Biochemist: The starting design is a nanobody of 122 residues: QVQLQESGGGLVQAGGSLRLSCAASGTISRFDIMGWYRQAPGKEREFVATITRSGSTNYADSVKGRFTISRDNAKNTVYLQMNSLKPEDTAVYYCAVLRFDRIGIDSEDIYWGQGTQVTVSS

Its target is an ArsR family transcriptional regulator from Azospirillum: MSMSDQVRRVFDADRRLTCLRILCEGGGRASSSTLEKSLRLFSFGRVDRASTNADVRWLAAAGLVETEELRPDLLAVTISARGERVARGEEFIEGVSRPSRD

Predicted starting complex, target first:
């Protein structure tokens, strides 16, 4: 694995954790549009809808969220109970960063 | 809609402190994410800090341990306490707020302030 692949994996893991935390703050459900905008504010300013949807689908495959396609490129995203535990640091999943302890 | 008023900027010597404030007013009274960004001359606007309604924070590595973001939900106001200021912190600081669109609306709800200048002399 190259050095650039390792760095990319860390950024991906941080971004995925941020998605889960945003969902928790929003009551467990948000559109991929809201997630995209929120990620830009959380310093992931180069994200777009496609990359956000890819993160969401990755999280769904890992069992951390459920998705419903509302229309092309727009997903409704609901965090699962396991996703909430990962967001709070109560469970670890490869590919999602652990939340910082203050 | 929403109006954002930043205050607290100014000129300070390196090692000093400043406290920025941003009060939101208008027809929208609650924001899920509030934050601070900055832009130095000739550079792109960069992330500084964000805080959620529940109090979860995120900081740029360059400011961790020196800056503290906080918010007063009753006053719809976000603060940035900036300690141990360095000349490289010199920038226009912008407040930003976001209200979550819960379902099915593809609209832009990010609101930006006009900015307040922070100048740190060496």
């Amino acid at each position: 694995m190259s050095m650039s692949d390792q760095v990319r994996r860390v950024f991906d893991a941080d971004r995925r954790l941020t998605c889960l935390r945003i969902l928790c703050e929003g009551g467990g459900r948000a559109s991929s549009s809201t997630l995209e905008k929120s990620l830009r504010l959380f310093s992931f300013g180069r994200v777009d809808r496609a990359s956000t949807n890819a993160d969401v689908r990755w999280l769904a495959a890992a069992g951390l969220v459920e998705t419903e396609e509302l229309r092309p490129d727009l997903l409704a995203v609901t965090i699962s109970a396991r996703g909430e535990r990962v967001a709070r640091g109560e469970e670890f999943i490869e590919g999602v960063s652990r939340p910082s302890r203050d | 809609q929403v109006q954002l008023q930043e205050s607290g900027g100014g000129l300070v010597q390196a090692g000093g402190s400043l406290r920025l404030s941003c009060a939101a007013s208008g027809t929208i009274s609650r924001f899920d994410i509030m934050g601070w960004y900055r832009q130095a001359p000739g550079k792109e606007r960069e992330f500084v800090a964000t805080i959620t309604r529940s109090g979860s924070t995120n900081y740029a590595d360059s400011v961790k341990g020196r800056f503290t973001i906080s918010r007063d939900n009753a006053k719809n106001t976000v603060y940035l306490q900036m300690n141990s200021l360095k000349p490289e912190d010199t920038a226009v600081y912008y407040c930003a707020v976001l209200r979550f669109d819960r379902i099915g609306i593809d609209s832009e709800d990010i609101y930006w302030g006009q900015g307040t200048q922070v100048t740190v002399s060496s």

How does the nanobody sit?

Structural biologist: These structures and binding effects may be plausible, but all are computed, not measured. Numbering runs sequentially along each chain, without an antibody scheme.

The binder's Ile33 in CDR1, framework Tyr37 and Phe47, and Thr50 and Asn58 in CDR2 gather around the target's hydrophobic Leu41 and Phe42. CDR2's Thr52 and Ser54 hydrogen-bond to target Glu25. From CDR3, Leu98 and Phe100 lie against the target's helices, while Ile103 reaches target Arg29 on a strand.

Biochemist: What happens with the binder swaps Leu98→Ser, Ile105→Gly and Ser107→Asp?

Structural biologist: Predicted binding is weaker. Leu98 rests against target Lys37, Ser38 and Leu41, whereas the other two positions contribute little contact. Small, polar serine probably covers that surface poorly, but the mutant has no reliable pose, and the three effects cannot be separated.

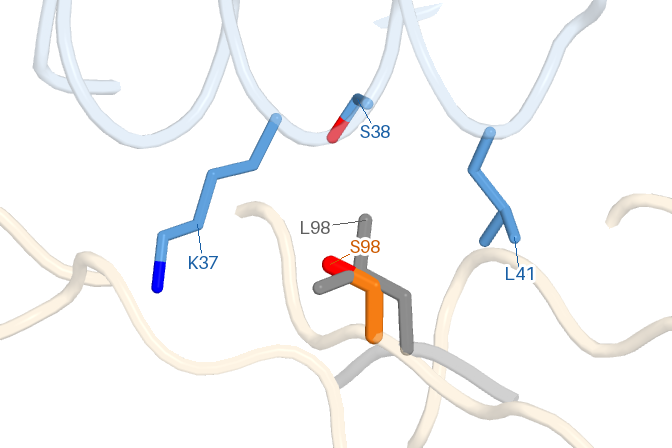
Leu98→Ser beside target Lys37, Ser38 and Leu41, with the old side chain gray, the new one orange and target residues blue. Throughout, dashed lines are the polar contacts of just the one model drawn; the text follows the consensus of the predictions, so the two can differ.

Biochemist: And Gly104→Ser alone?

Structural biologist: It is predicted to diminish binding. This CDR3 glycine only grazes target Ser31, Leu70, Arg71 and Leu74, and the serine mutant cannot be placed confidently. Perhaps the loop needs glycine's backbone freedom, or lacks room for a side chain.

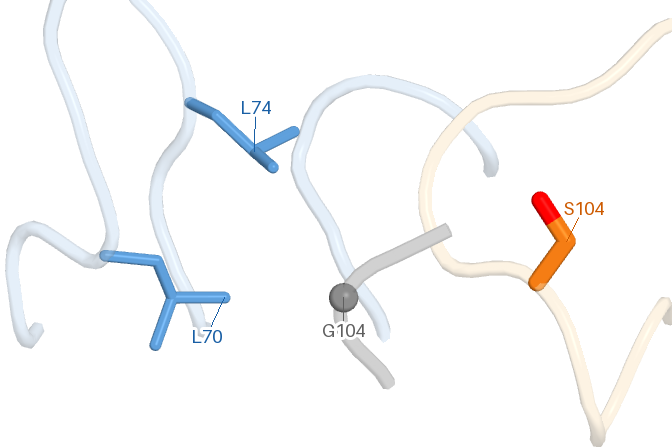
Gly104→Ser laid onto the earlier pose, near target Leu70 and Leu74.

Biochemist: What about Thr52→Ile, Ile105→Val and Glu108→His?

Structural biologist: Together they are predicted to boost binding, and this mutant becomes the working design. Ile52 gives up threonine's hydrogen bond to target Glu25 but still leans on it, and reaches target Phe42, a suitable nonpolar partner. His108 makes a backbone hydrogen bond with target Lys37, which also gains salt bridges to binder Asp101 and Asp106. Position 105 has no lasting contact either way. No single swap can take the credit.

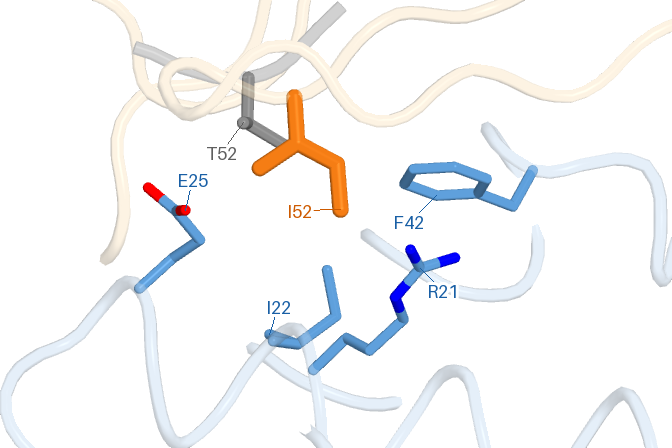
Thr52→Ile with target Arg21, Ile22, Glu25 and Phe42.

Biochemist: How does Asn58→Tyr fare on that background?

Structural biologist: Predicted binding is much stronger, so Tyr58 joins the working design. Both side chains touch target Phe42, but an aromatic ring plausibly offers it a broader nonpolar face than a small amide does. Elsewhere, framework Glu44 gains a salt bridge to target Arg46, while binder Asp106 loses its bridge to Lys37.

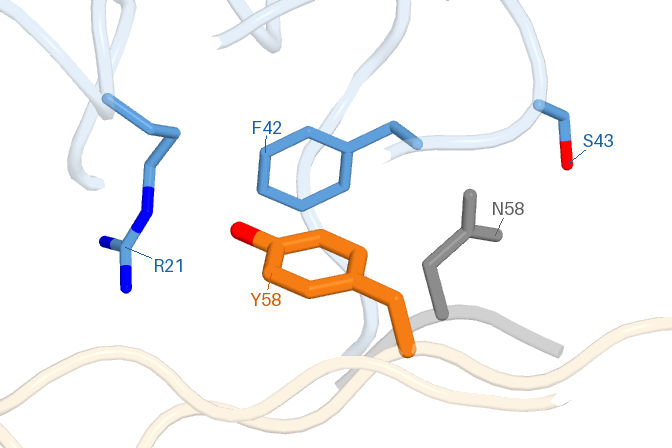
Asn58→Tyr with target Arg21, Phe42 and Ser43.

Biochemist: What do Ser54→Thr and Ile103→Arg do?

Structural biologist: They are predicted to diminish binding sharply. Ser54 hydrogen-bonds to target Glu25, and Ile103 now lies across target Arg29, Ala30, Ser31 and Ala76. Arginine would bring positive charge toward Arg29, and threonine's extra methyl might crowd the hydrogen bond. With no dependable pose, both remain guesses.

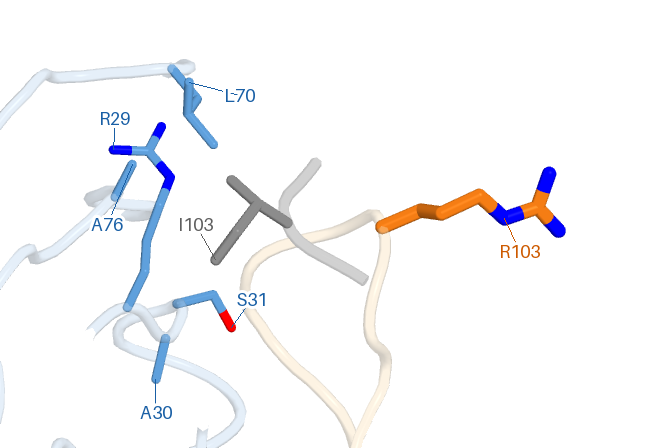
Ile103→Arg laid onto the earlier pose, with target Arg29, Ala30, Ser31, Leu70 and Ala76.

Biochemist: And Ser54→Gly by itself?

Structural biologist: Predicted binding is far weaker. Without the hydroxyl, the hydrogen bond to target Glu25 gives way to a glancing touch, and binder Phe100 also loses Glu25. New contacts, from binder Ile52 to target Ile22 and the binder's Ser56 backbone to Glu25, do not compensate. The serine seems to anchor this edge of the interface.

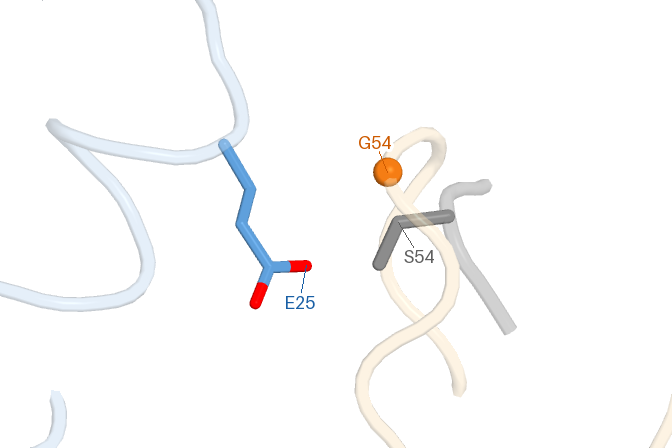
Ser54→Gly beside target Glu25.

Biochemist: What about Asp106→Gln?

Structural biologist: That swap is predicted to diminish binding greatly. In the working design, this CDR3 aspartate forms salt bridges with target Arg49 and Arg71. Neutral glutamine cannot supply that charge pairing, a likely explanation, although the mutant's placement is uncertain.

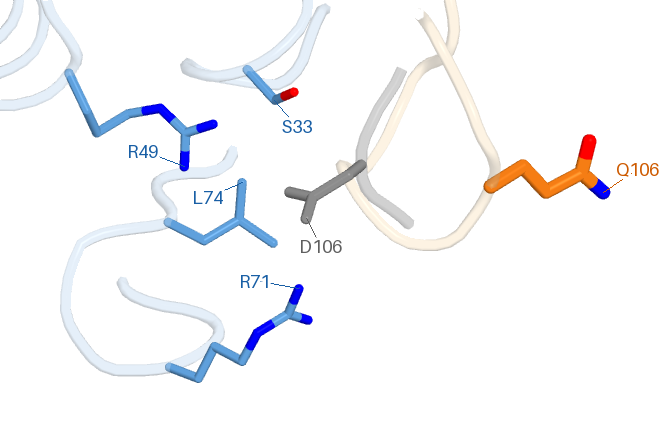
Asp106→Gln laid onto the earlier pose, with target Ser33, Arg49, Arg71 and Leu74.

Biochemist: Suppose Ile103→Val comes with Asp106→Asn?

Structural biologist: Predicted binding is much weaker. Valine, one carbon smaller, merely brushes target Arg29 instead of covering the strand surface. Asn106 makes a backbone hydrogen bond with target Thr34, but both arginine bridges are gone. Even conservative swaps can remove reach and charge, and either loss could matter here.

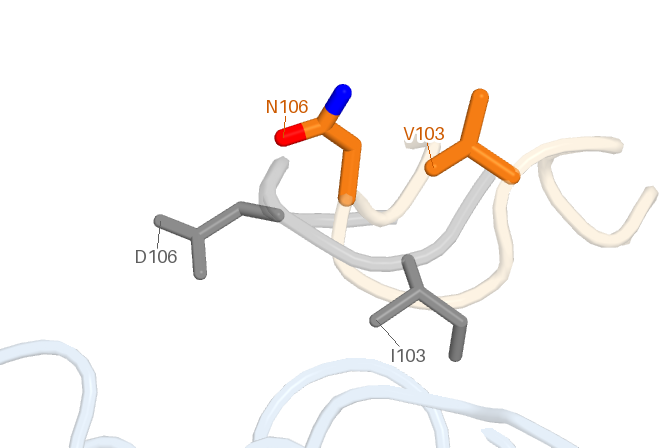
Ile103→Val and Asp106→Asn, with the old binder laid onto the new pose and no target residue close enough to draw.

Biochemist: How about Ile52→Thr, Tyr58→Asn and Ile110→Ser?

Structural biologist: The combination is predicted to diminish binding heavily. Thr52 recovers its hydrogen bond to target Glu25, and Asn58 makes one to the target's Phe42 backbone. However, Ser110 abandons isoleucine's contacts with target Lys37, Arg40 and Leu41, while binder Ile33 and Leu98 lose target Ser38 and Leu41, respectively. Extra hydrogen bonds apparently cannot replace the nonpolar packing.

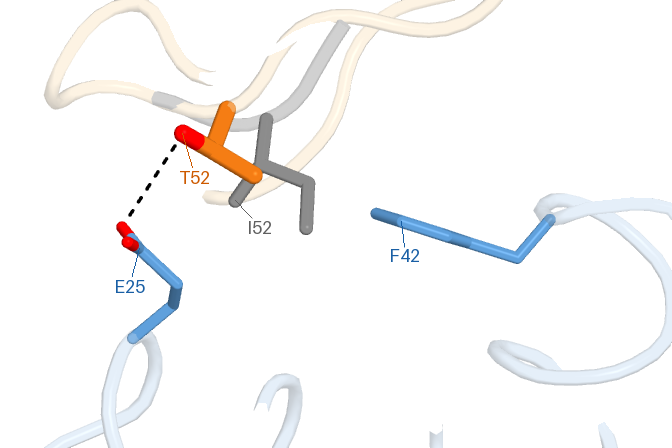
Ile52→Thr with target Glu25 and Phe42.

Biochemist: What follows from Leu98→Arg and Phe100→Tyr?

Structural biologist: Far weaker predicted binding, with no trustworthy pose. Arginine would put a positive charge where leucine meets target Lys37 and Leu41. Tyrosine adds a hydroxyl to a ring already fitted against target Ile22, Glu25, Gly26 and Thr34. Repulsion, crowding or both could be responsible.

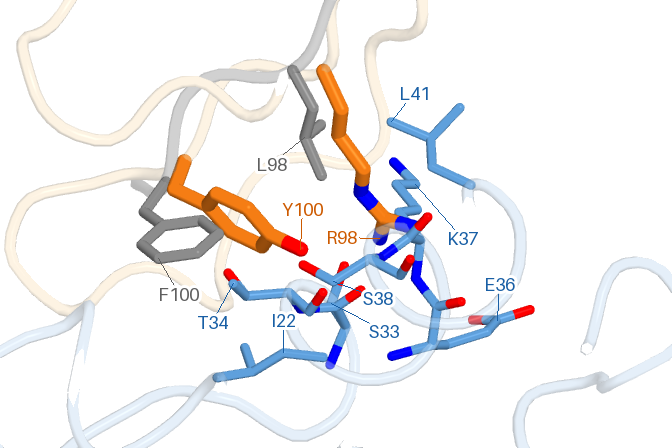
Phe100→Tyr and Leu98→Arg laid onto the earlier pose, with target residues including Ile22, Thr34, Lys37 and Leu41.

Biochemist: And Ile33→Asp with Ile103→Leu?

Structural biologist: These are predicted to diminish binding severely. Ile33 sits against target Ser38 and Leu41, where burying a carboxylate would probably be costly. Leucine at 103 stays hydrophobic but branches differently against the target's strands. No clear pose emerges to help distinguish the effects.

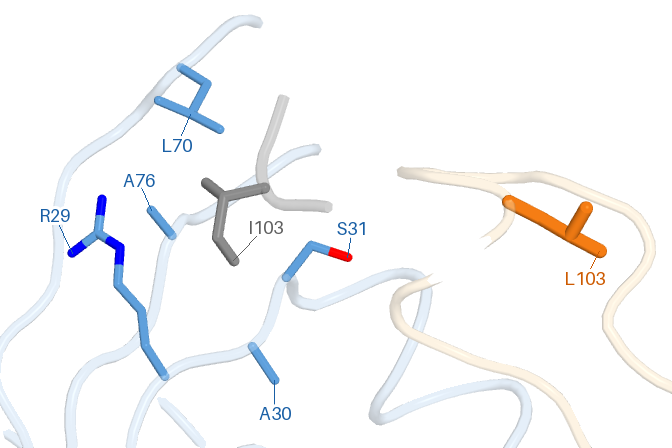
Ile103→Leu laid onto the earlier pose, with target Arg29, Ala30, Ser31, Leu70 and Ala76.

Biochemist: What about Leu98→Ile, Ile103→Leu and Ser107→Gln?

Structural biologist: Predicted binding is much weaker, and the docking is unresolved. The first two swaps reshape side chains lying on the target's helix and strands. Ser107 now hydrogen-bonds to target Ser33 and Lys37 through both backbone and side chain, an arrangement that longer glutamine might upset.

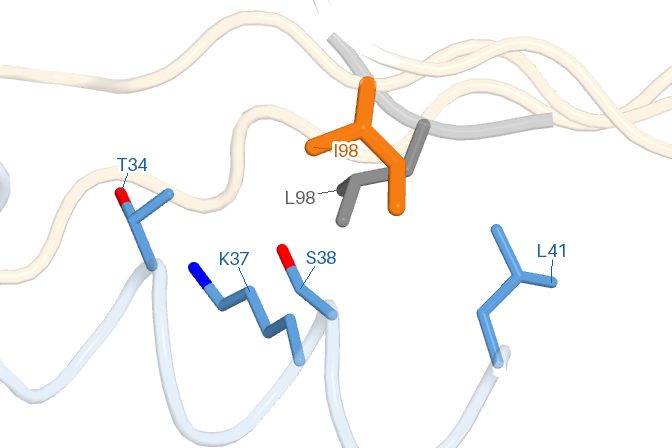
Leu98→Ile with target Thr34, Lys37, Ser38 and Leu41.

Biochemist: How do Tyr58→Ile and Asp106→Asn fare?

Structural biologist: They are predicted to diminish binding greatly. One removes the ring against target Phe42, the other the charge facing target Arg49 and Arg71. The mutant has no convincing pose, and because losing Asp106 might suffice, it says little about isoleucine at 58.

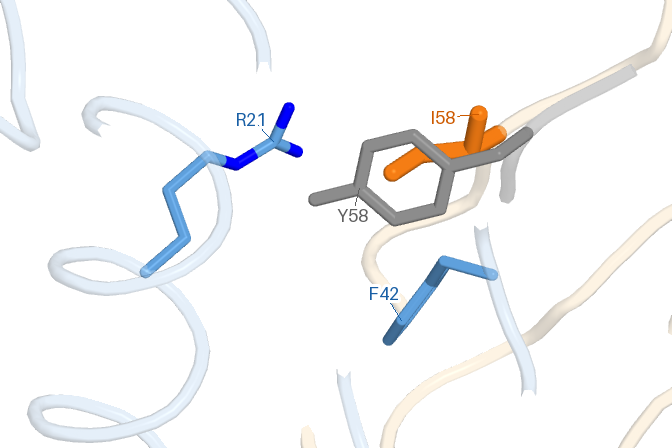
Tyr58→Ile with target Arg21 and Phe42.

Biochemist: And Tyr58→Leu with Gly104→Ile?

Structural biologist: Predicted binding comes out far weaker, without a settled pose. Leucine offers target Phe42 no flat ring, and isoleucine adds bulk where glycine just skims target Leu70. This fits the earlier suggestion that 104 needs glycine, without isolating it.

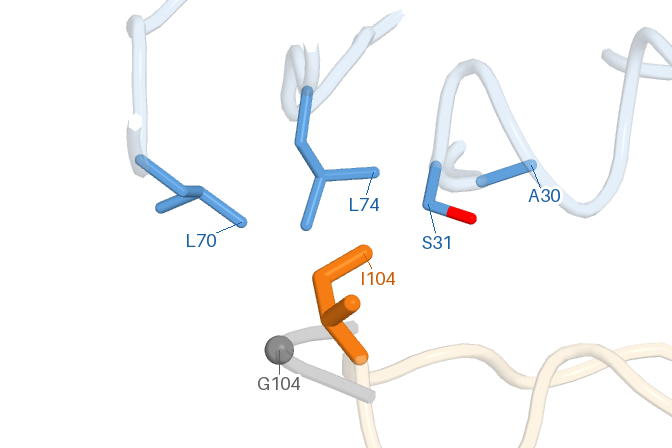
Gly104→Ile with target Ala30, Ser31, Leu70 and Leu74.

Biochemist: What happens with Ser54→Tyr, Tyr58→Phe and Leu98→Ile?

Structural biologist: The trio is predicted to diminish binding steeply. Phenylalanine keeps a ring for target Phe42, but tyrosine at 54 is probably too long to reproduce serine's bond to target Glu25, and isoleucine alters the shape facing target Leu41. No reliable pose is available to check this.

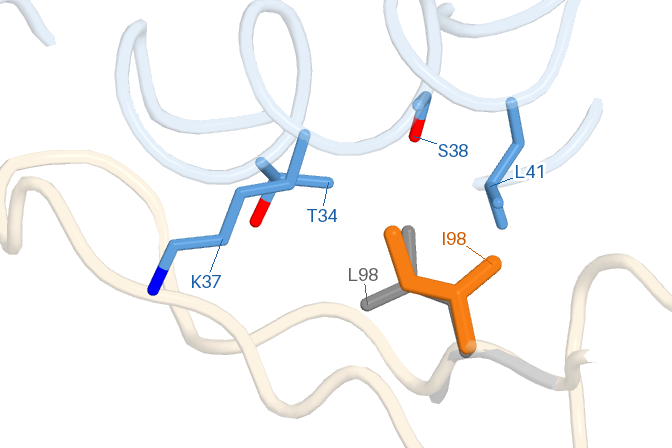
Leu98→Ile laid onto the earlier pose, with target Thr34, Lys37, Ser38 and Leu41.

Biochemist: What about Phe100→Ala?

Structural biologist: Predicted binding is weaker. The ring presses against target Ile22, Glu25, Gly26 and Thr34, whereas alanine only grazes that area. Binder Asp101 gains contact with target Gly26, and binder Ser54 and Arg102 gain backbone hydrogen bonds to target Glu25 and Ser31, respectively. These may soften the loss of the ring.

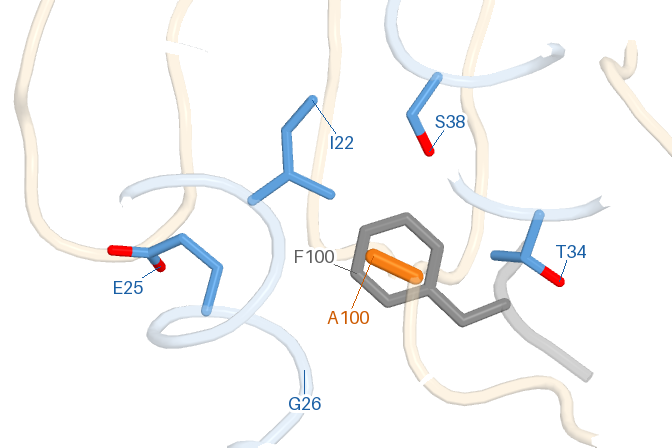
Phe100→Ala with target Ile22, Glu25, Gly26, Thr34 and Ser38.

Biochemist: And Ser56→Gly with Leu98→Tyr?

Structural biologist: The pair is predicted to boost binding, and both enter the working design. Tyr98 keeps target Lys37 and Leu41 and trades Ser38 for Thr34, plausibly spanning more of the helix. Position 56 has no steady contact before or after, but glycine may let CDR2 adjust: binder Arg53 and Ser54 gain backbone hydrogen bonds to target Glu25. Meanwhile, binder Ile52 loses target Phe42, and binder Asp32 comes near the like-charged Glu25. Either swap could drive the gain.

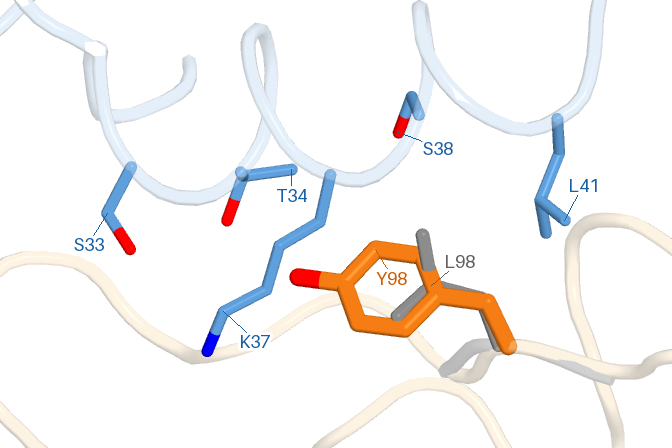
Leu98→Tyr with target Ser33, Thr34, Lys37, Ser38 and Leu41.

Biochemist: What do Arg53→Lys and Tyr58→Trp do?

Structural biologist: Predicted binding is essentially unchanged, so neither is kept. Lys53 preserves the bond to target Glu25, understandably for a backbone contact. Tryptophan rests on target Arg21 and Phe42 just as tyrosine does, suggesting another large aromatic can serve. Binder Tyr98 gains a hydrogen bond to target Thr34, while binder Ile110 loses target Arg40.

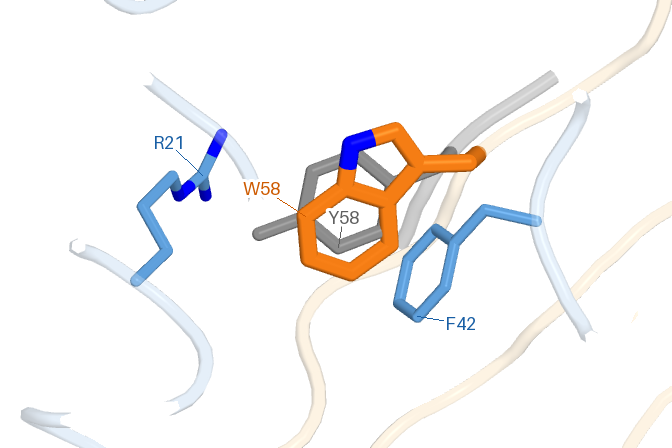
Tyr58→Trp with target Arg21 and Phe42.

Biochemist: How about Ser54→Asp, Tyr58→Phe and Tyr98→Asp?

Structural biologist: Predicted binding is far weaker, and the mutant cannot be positioned with confidence. Asp54 would face target Glu25 with a like charge, and Asp98 removes the ring covering target Thr34, Lys37 and Leu41. Both look more disruptive than losing a hydroxyl at 58, though that is inference.

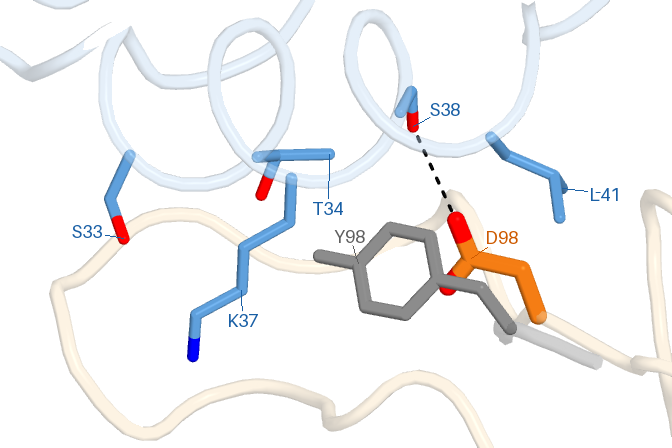
Tyr98→Asp with target Ser33, Thr34, Lys37, Ser38 and Leu41.

Biochemist: Which design comes out best overall?

Structural biologist: The one carrying Thr52→Ile, Ser56→Gly, Asn58→Tyr, Leu98→Tyr, Ile105→Val and Glu108→His. Its interface is confidently modelled, and its predicted binding is far stronger than the starting design's.

Its sequence is: QVQLQESGGGLVQAGGSLRLSCAASGTISRFDIMGWYRQAPGKEREFVATIIRSGGTYYADSVKGRFTISRDNAKNTVYLQMNSLKPEDTAVYYCAVYRFDRIGVDSHDIYWGQGTQVTVSS

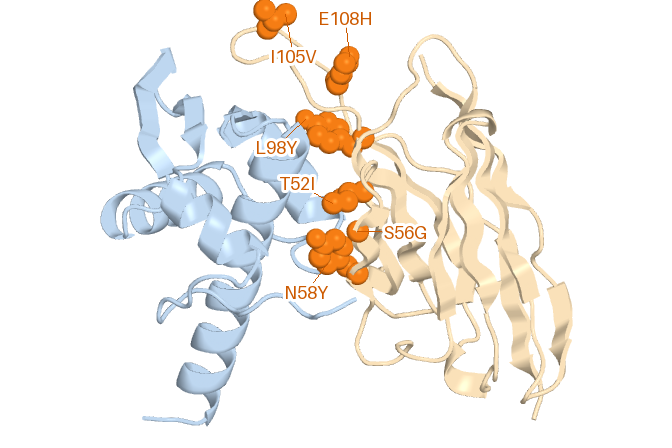
The whole final complex, with the target pale blue, the binder pale orange and side chains that differ from the start as orange spheres.

Biochemist: So what does this target want from a binder?

Structural biologist: The predictions favor a largely hydrophobic, aromatic cover over target Leu41 and Phe42, built from binder Ile33, Tyr37, Phe47, Tyr58, Tyr98, Ile110 and Trp112. Tyrosine at 58 gives the clearest single gain, and tryptophan appears tolerated there. In CDR3, they favor Phe100 against the helices, Ile103 on the strands and glycine at 104. Tyr98 is supported only alongside Gly56, and Ile52, Val105 and His108 only as a group.

Among polar contacts, they favor Ser54 and the neighbouring CDR2 backbone hydrogen-bonding to target Glu25. They also favor keeping binder Asp106, although its arginine bridges belong to an earlier working design and are not among the final contacts.

They argue against removing the hydroxyl at 54, the ring at 100 or the charge at 106, and against adding a side chain at 104. Less certainly, because those swaps come in combinations, they discourage charged or small polar residues where binder positions 33, 98, 103 and 110 lie against the target.